# Editing a minibinder against a Lactonifactor ferredoxin

The binder covers a largely helical surface of the thioredoxin-like [2Fe-2S] ferredoxin from Lactonifactor, where hydrophobic side chains lie beside basic and polar ones. All structures and binding effects described here are computed and await experimental testing.

Target sequence: MKETKHEAEQQLEEILEYYSSLENRGEQNTIKEMLWELQEAYGSIPVWLSERAAKAAGVKLSFIRVLLRLSPSLKEIPYSHEILICTGERCHRKGSKDLLAILKKELQIGKNGVSKDGSMYLRTQNCLKHCRTAPNAVIDGEWYYGRSPEEILEVIRNL

Starting binder, a 64-residue, three-helix minibinder: GSDKEIDAIVKKFKDLLEKMKEAGIDDYAEIRDDFLQKLQNAPDDVDEEELMLALYKEYEKRLN

The two are predicted to dock like this:
């Protein structure tokens, strides 16, 4: 059974595929251009996305992470796990608020979006074009559409 | 953790670049690019933490 892809999910796949095909994919300026496009499509660069960027560029993850930390305009999310909940206007009314409240309680999310043990970062982003599949979640780069809070919690508990 | 040690070295390197800029050393951007190039080209059997620390100490001499 095939789920409908979120526009940002498709954009990330297209960016990674394009840059992985370039003969100069490993050049620093080319890598920076890829990271800028990934950030524009997704909003930030969590560890799972840095891993995919490293594979696309043919470089080590450690190099990507050093490059990000030396590039102030690129927003690195350094926590082990990243959870994104899409909160566009229609998503809001389809249960994204309830999911978000449950996750904040169960993961003991602090004011800065970070879980008590420091391993998980919870953030929100508007996802206006695919609200028919709401609630929409991304957990460590895996996309979940229209799942119950129990299903999402089970995924998170098995991380 | 090597990640925590790598983070600390990168922070020291960023602080060094800031000091060079404040001291009027105009080629700090070339130093940053040299650092990145050498890190990217390091052989797989090279300890990245040791390489970065060695490079940091080499660049630090330019403040004298």
């Amino acid at each position: 059974m095939k789920e409908t892809k979120h526009e940002a999910e498709q954009q990330l796949e297209e960016i990674l595929e394009y840059y992985s095909s370039l003969e100069n994919r490993g050049e620093q300026n080319t890598i920076k251009e890829m990271l800028w496009e990934l950030q524009e499509a997704y909003g930030s660069i969590p560890v799972w996305l840095s891993e995919r960027a490293a594979k696309a560029a043919g470089v080590k993850l450690s190099f990507i992470r050093v490059l990000l930390r030396l590039s102030p305009s690129l927003k690195e999310i350094p926590y082990s796990h990243e959870i994104l909940i899409c909160t566009g206007e229609r998503c809001h009314r389809k249960g994204s608020k309830d999911l978000l409240a449950i996750l904040k309680k169960e993961l003991q999310i602090g004011k800065n979006g970070v879980s008590k043990d420091g391993s998980m970062y919870l953030r929100t982003q508007n996802c206006l074009k695919h609200c028919r599949t709401a609630p929409n979640a991304v957990i460590d780069g895996e996309w979940y559409y229209g799942r119950s809070p129990e299903e999402i919690l089970e995924v998170i508990r098995n991380l | 953790g090597s990640d925590k040690e790598i983070d600390a070295i990168v922070k020291k390197f960023k602080d060094l670049l800031e000091k060079m800029k404040e001291a009027g050393i105009d080629d700090y951007a070339e130093i940053r690019d040299d650092f990145l190039q050498k890190l990217q080209n390091a052989p797989d059997d090279v300890d990245e933490e040791e390489l970065m620390l060695a490079l940091y100490k080499e660049y630090e001499k330019r403040l004298n």

The binder's first two helices meet target F63, V66, L67 and L70, with polar contacts to target G26, Q28, K60, S62 and R69 around them. Edits always refer to the binder. Each mutant is made from, and compared with, the template, meaning the best design so far.

## 1. L36D+D44S

Binder L36, in helix 2, packs against target F63, L67 and L70, while loop residue D44 forms a salt bridge with target K60. Carrying L36D+D44S, the binder is predicted to be greatly impaired in binding. No reliable pose emerges. Burying a carboxylate among hydrophobic side chains is probably costly, although serine also gives up a charge pair.

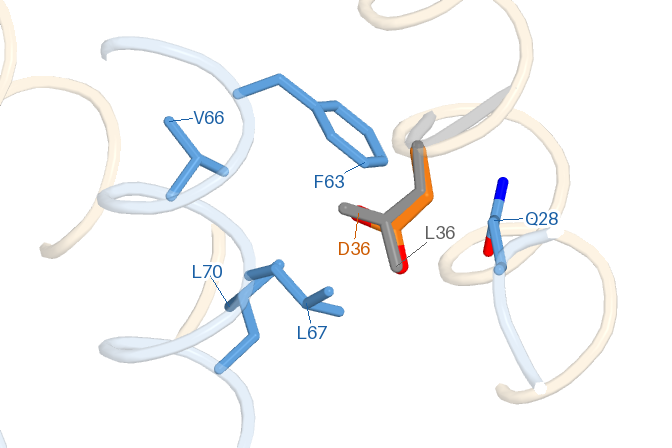
L36D near target F63, L67 and L70, with the mutant overlaid on the template's pose (old side chain gray, new orange, target residues blue). Throughout, dashed lines are the polar contacts of just the one model drawn; a bond that most other predictions lack is treated as absent in the text.

## 2. Y28E+Q40K

In helix 2, binder Y28 has no consistent target contact, whereas Q40 hydrogen-bonds to the target G26 backbone and rests against target V59 and F63. The predicted effect of Y28E+Q40K on binding is favorable, and this mutant becomes the template.

Binder E28 remains outside the interface. K40 preserves the glutamine's contacts and adds packing against target G26. Binder R32 now reaches target L70, and L36 reaches target Q28 and V66. Lysine's long aliphatic stem and donor tip plausibly suit this edge, but neither edit is tested alone.

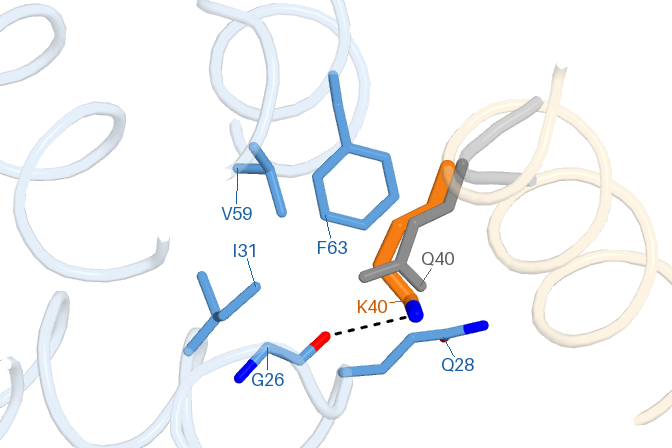
Q40K with target G26, Q28, V59 and F63.

## 3. R32H+E48H

Binder R32 lies against target L70, and E48, in helix 3, pairs with target K60 and hydrogen-bonds to target S62. With R32H+E48H, the binder is expected to grip the target far worse.

H32 only grazes target L70. H48 touches both former partners and keeps the hydrogen bond, but not the salt bridge. Lost reach and charge may outweigh new bonds between binder D3 and target R69.

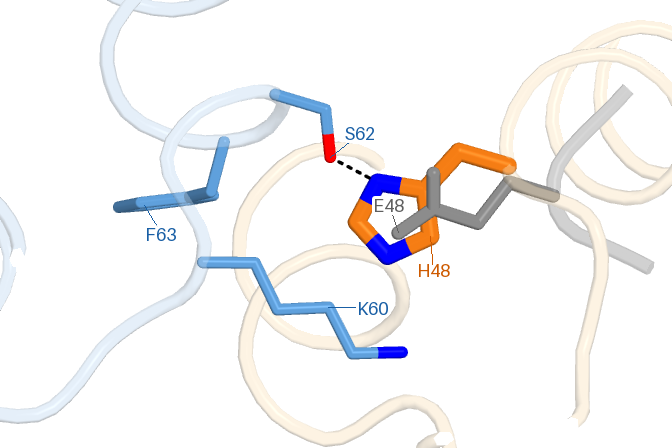
E48H with target K60, S62 and F63.

## 4. D33E+L39E

In helix 2, binder D33 brushes target Q28, and L39 packs against target F63 and V66. The modeled complex suggests that D33E+L39E greatly loosens binding.

E33 hydrogen-bonds to target Q28, and E39 bonds to target K60 and S62, while binder D44 loses its salt bridge. E39 still lies against target F63 and V66, so the added polar bonds may not repay the cost of stripping water from its charge.

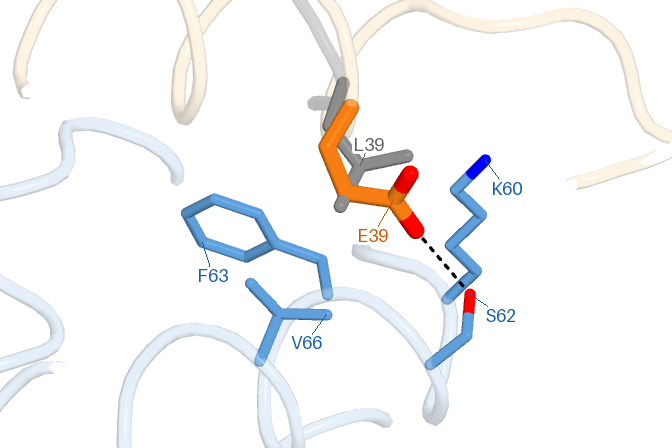
L39E with target K60, S62, F63 and V66.

## 5. R32W+F35E

Binder R32 and F35 both contact target L70 from helix 2. Computationally, R32W+F35E binds much less favorably than the template, with no dependable pose. Glutamate probably makes a poor substitute for an aromatic ring beside leucine, and the rigid tryptophan may not fit where a flexible arginine does.

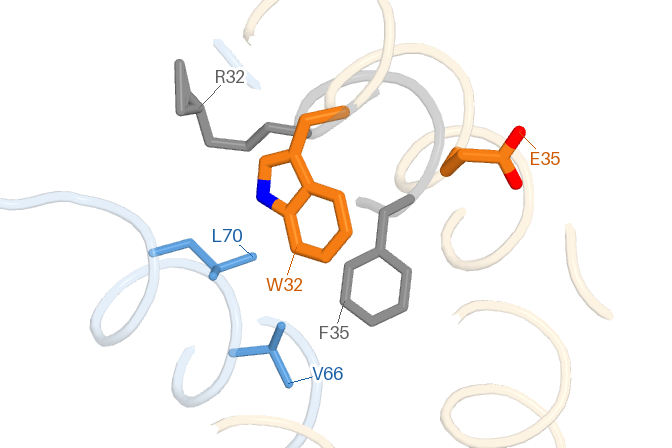
R32W+F35E overlaid on the template's pose, near target V66 and L70.

## 6. D7G+L39G

Binder D7, in helix 1, forms a salt bridge with target R69, and L39 covers target F63 and V66. Carrying D7G+L39G, the binder is predicted to be severely weakened, and its placement is uncertain. Glycine removes both side chains and tends to destabilize helices, so the fold may suffer along with the interface.

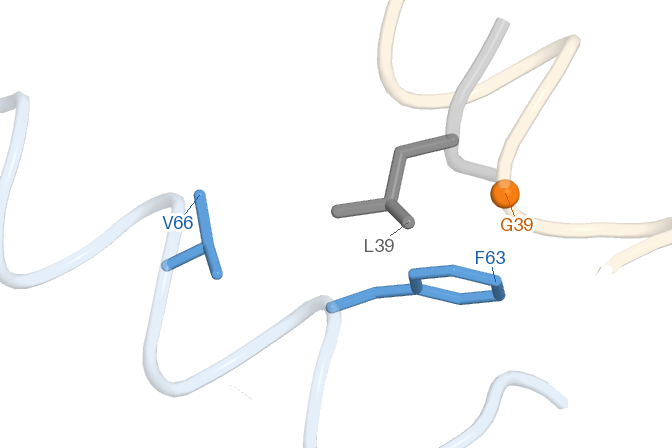
L39G with target F63 and V66.

## 7. D7L+E48A

Binder D7 pairs with target R69, while E48 engages target K60 and S62. The computed effect of D7L+E48A on binding is strongly unfavorable.

L7 packs against the arginine, and A48 makes no lasting contact. Binder M52 reaches target V66, but R32 leaves target L70. Nonpolar contacts apparently cannot replace the charge pairing along this basic rim.

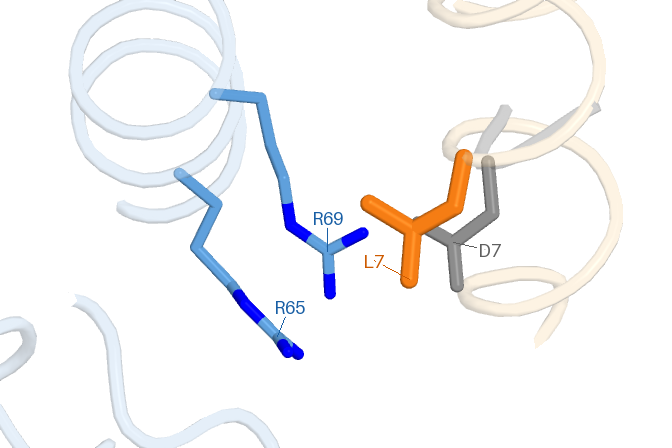
D7L with target R65 and R69.

## 8. L17Y+L36A

Binder L17, in helix 1, has no regular target partner, whereas L36 touches target Q28, F63, V66, L67 and L70. With L17Y+L36A, the binder is expected to hold the target far less well, and no convincing pose is found. Alanine probably leaves a cavity at the center of the interface, while the larger tyrosine could disturb the binder's own packing.

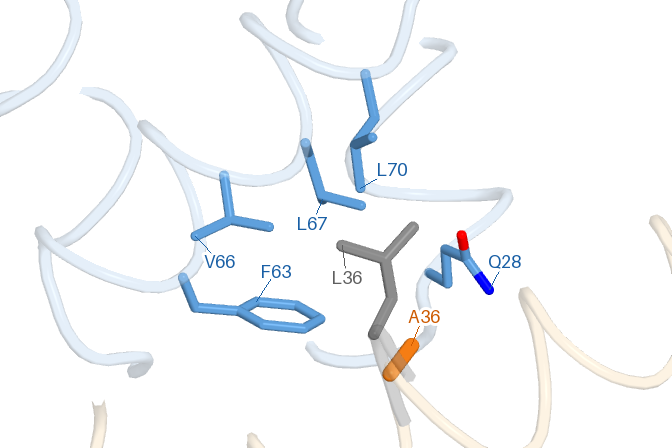
L36A with target Q28, F63, V66, L67 and L70.

## 9. D44S+E48R

Binder D44 and E48 both form salt bridges with target K60, and E48 also bonds to target S62. Modeling suggests that D44S+E48R loosens binding sharply, leaving the pose unresolved. The lysine loses both acidic partners and may be repelled by the incoming arginine.

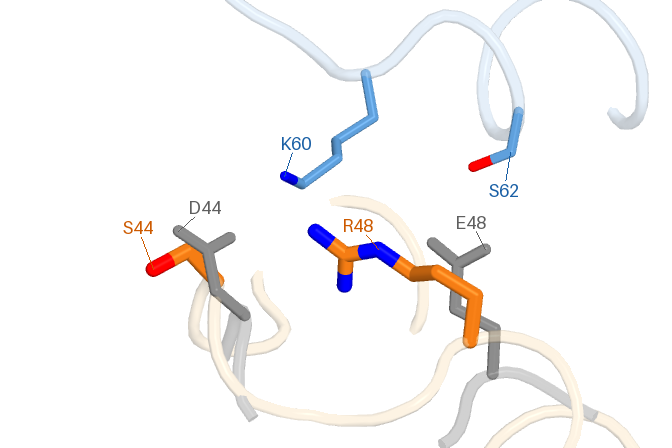
D44S+E48R with target K60 and S62.

## 10. L36V+K40Q

Binder L36 spans the hydrophobic patch, and K40 contacts target G26, V59 and F63. Computationally, L36V+K40Q compares very unfavorably with the template.

V36 keeps target Q28, F63 and L67 but misses V66 and L70. The restored Q40 retains its backbone hydrogen bond, yet packs only against target F63. Shorter reach at both positions is a plausible cause, suggesting that hydrophobicity alone is insufficient at binder position 36.

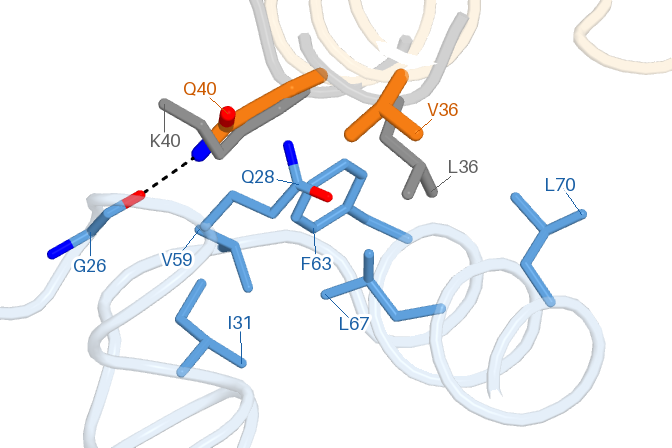
L36V+K40Q with target G26, V59, F63, L67 and L70.

## 11. G1S+A42S

Binder G1, at the N terminus, has no stable contact, and A42, in the loop after helix 2, just grazes target K60. Carrying G1S+A42S, the binder is predicted to be improved in binding, and it becomes the template.

S1 rests against target S62 and hydrogen-bonds through its backbone to target R65. S42 bonds to target K60 through both backbone and side chain. Binder I6 gains packing on target S62 and R65, and D3 pairs with target R69, although the D44 salt bridge and some packing by K14 and L36 disappear. Small polar residues may secure these edges without crowding them, but the separate contributions are unknown.

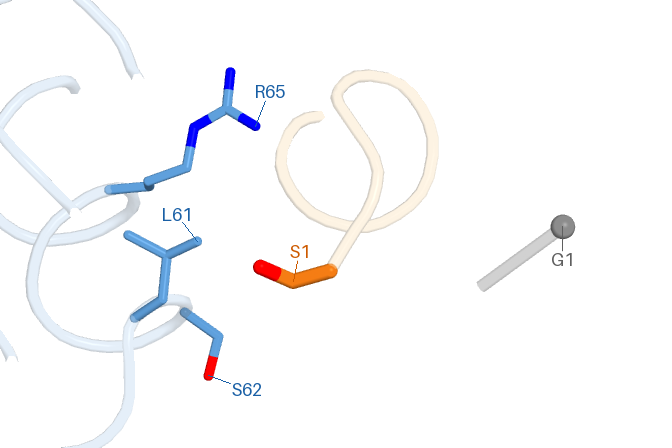
G1S near target L61, S62 and R65, with the previous binder overlaid on the new pose.

## 12. D3N+L39V

Binder D3, in helix 1, forms salt bridges with target R65 and R69. L39 packs against target K60, F63 and V66, and its backbone bonds to that lysine. The predicted effect of D3N+L39V on binding is highly unfavorable.

Neutral N3 scarcely meets target R65, V39 only skims its partners, and binder S1 loses its contacts. Missing charge and thinner packing probably both contribute, even though binder E48 again pairs with target K60.

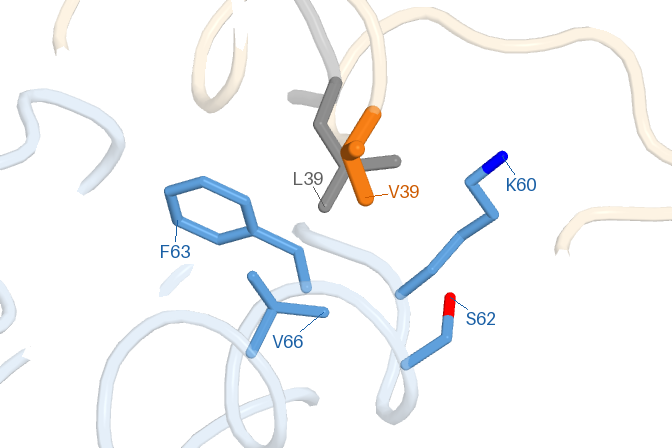
L39V with target K60, S62, F63 and V66.

## 13. F13Y+D33T

Binder F13, in helix 1, packs against target L70, and the D33 backbone hydrogen-bonds to target Q28. With F13Y+D33T, the binder is expected to grip the target worse.

T33 keeps the backbone bond, but Y13 has no consistent contact, and binder S1 disengages. The added hydroxyl may be awkward in this nonpolar setting, though the threonine could also contribute.

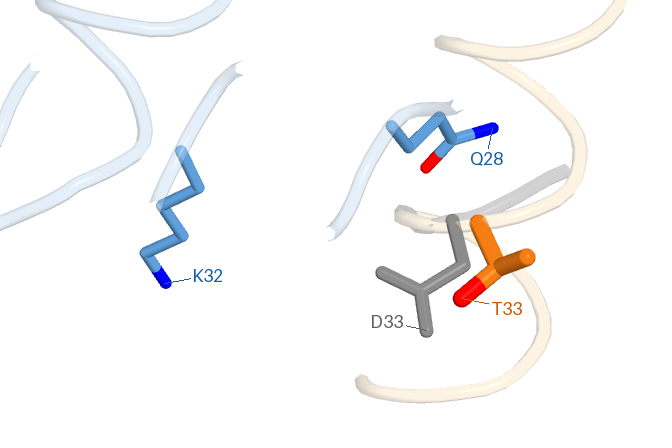
D33T with target Q28 and K32.

## 14. D33T+L39V

Binder D33 bonds to target Q28 through its backbone, while L39 contacts target K60, F63 and V66. The modeled complex suggests that D33T+L39V loosens binding.

T33 again preserves the bond, but V39 retains only target F63, and binder S1 lets go. Valine seems too short here, and both new residues are β-branched, which helices disfavor. The predicted loss is smaller than in mutant 12, hinting that D3N adds a cost there.

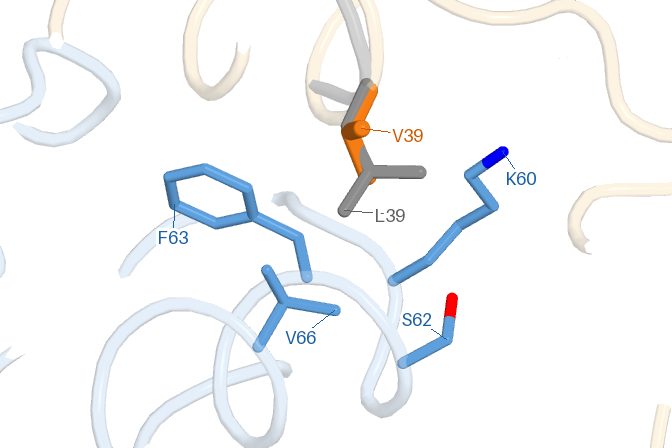
L39V with target K60, S62, F63 and V66.

## 15. F13Y+Y59M

Binder F13 touches target L70, whereas binder Y59, in helix 3, has no steady partner on the target. Computationally, F13Y+Y59M binds far less favorably than the template.

Y13 keeps its contact this time, M59 stays outside the interface, and binder Q37 loses its hydrogen bond to target Q28. These contacts do not explain so large a predicted loss, and altered packing within the binder is one possibility.

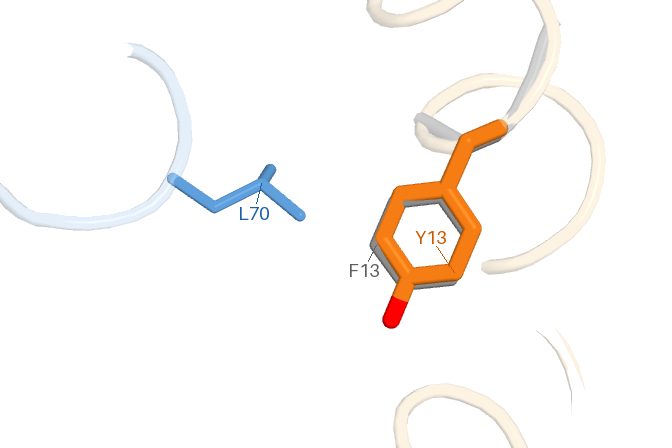
F13Y with target L70.

## 16. V10E+F13W

Along helix 1, binder V10 packs against target V66 and R69, and F13 against target L70. Carrying V10E+F13W, the binder is predicted to be heavily impaired and has no well-defined pose. Despite the nearby arginine, glutamate probably ends up partly buried, and tryptophan may overfill the phenylalanine's space.

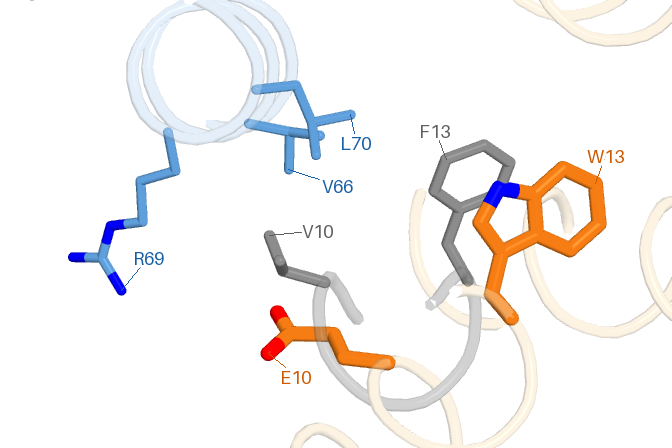
V10E+F13W overlaid on the template's pose, near target V66, R69 and L70.

## 17. D3Y+L36Y

Binder D3 pairs with target R65 and R69, and L36 packs against target F63, L67 and L70. The computed effect of D3Y+L36Y on binding is strongly adverse.

Y3 lies against both arginines and target E76 and P78, hydrogen-bonding to target R69 and E76. Y36 keeps the leucine's partners and adds target Q28, while binder S1 detaches. The broader contact may not offset the lost salt bridges and a bulky, polar-tipped ring in the hydrophobic center.

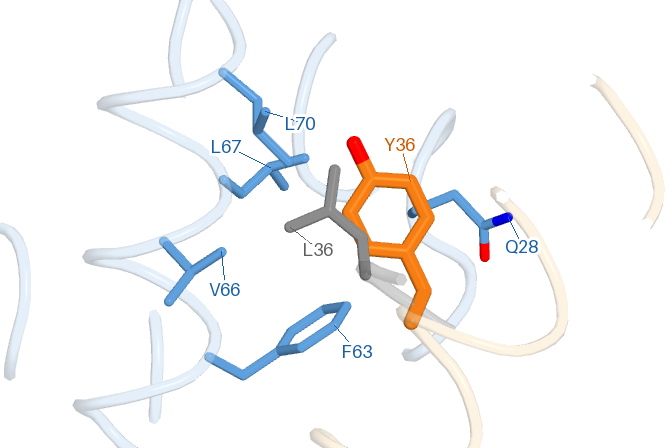
L36Y with target Q28, F63, V66, L67 and L70.

## 18. V10K+K14P

Binder V10 sits against target V66 and R69, and K14, a turn further along helix 1, lightly touches target L70. With V10K+K14P, the binder is expected to grip far worse, and no credible pose results. Lysine brings positive charge toward the arginine, and proline probably disrupts the helix.

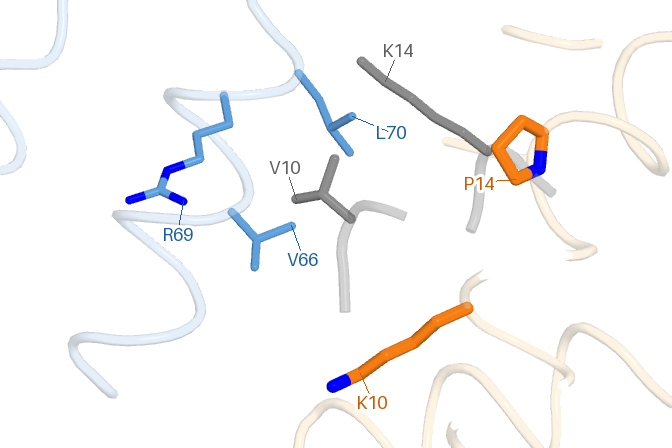
V10K+K14P overlaid on the template's pose, near target V66, R69 and L70.

## 19. I9M+D33L

Binder I9, in helix 1, packs against target V66, and the D33 backbone bonds to target Q28. The modeled complex suggests that I9M+D33L leaves binding about the same, and the template is retained.

M9 makes only glancing contact with target V66, and binder S1 no longer touches target S62. L33 keeps its hydrogen bond, which needs no particular side chain. Both positions appear to tolerate these replacements, though opposing effects could cancel.

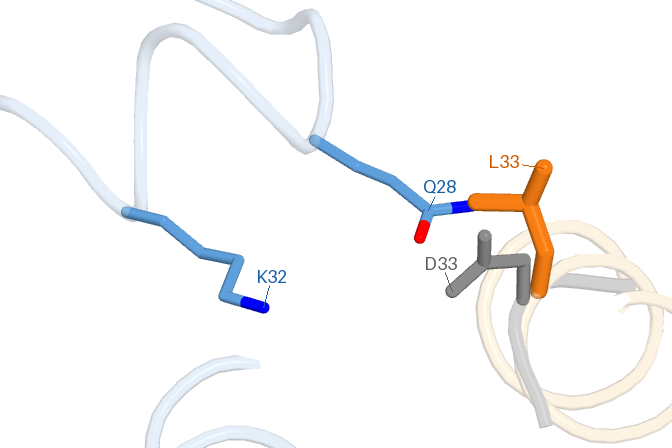
D33L with target Q28 and K32.

## The resulting design

The best design is mutant 11, carrying G1S+Y28E+Q40K+A42S relative to the start. It is predicted to bind far better than the starting binder, with a confidently modeled interface.

Final sequence: SSDKEIDAIVKKFKDLLEKMKEAGIDDEAEIRDDFLQKLKNSPDDVDEEELMLALYKEYEKRLN

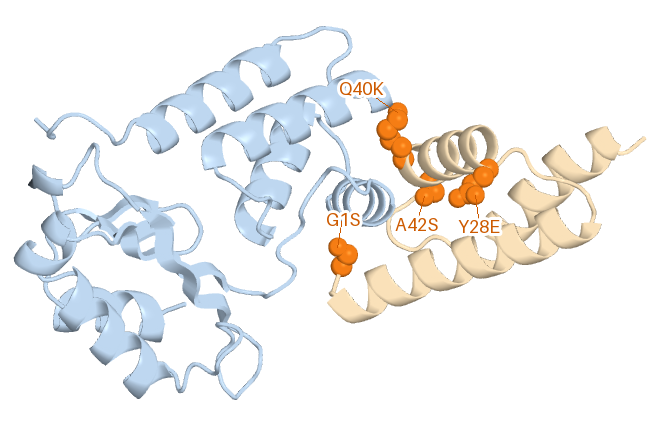
The final complex, with the target pale blue, the binder pale orange and side chains that differ from the start as orange spheres.

## What the target wants from a binder

The predictions favor a closely fitted nonpolar face over target F63, V66, L67 and L70. Binder L36 and L39 supply its center, supported by V10, F13 and F35. Mutants that shrink, enlarge or charge these residues all lose predicted binding, although each also carries a second edit.

Around this face, the models favor acidic side chains at binder positions 3 and 7, opposite target R65 and R69. The best design also has serines at positions 1 and 42, near target S62 and K60, and a long hydrogen-bond donor at position 40, reaching the target G26 backbone. Binder positions 9 and 33 appear more permissive.

The predictions argue against buried charges, glycine or proline within the contacting helices, and added positive charge facing the target's basic residues. They also discourage trading a salt bridge or well-fitted leucine for a residue that merely touches more of the target.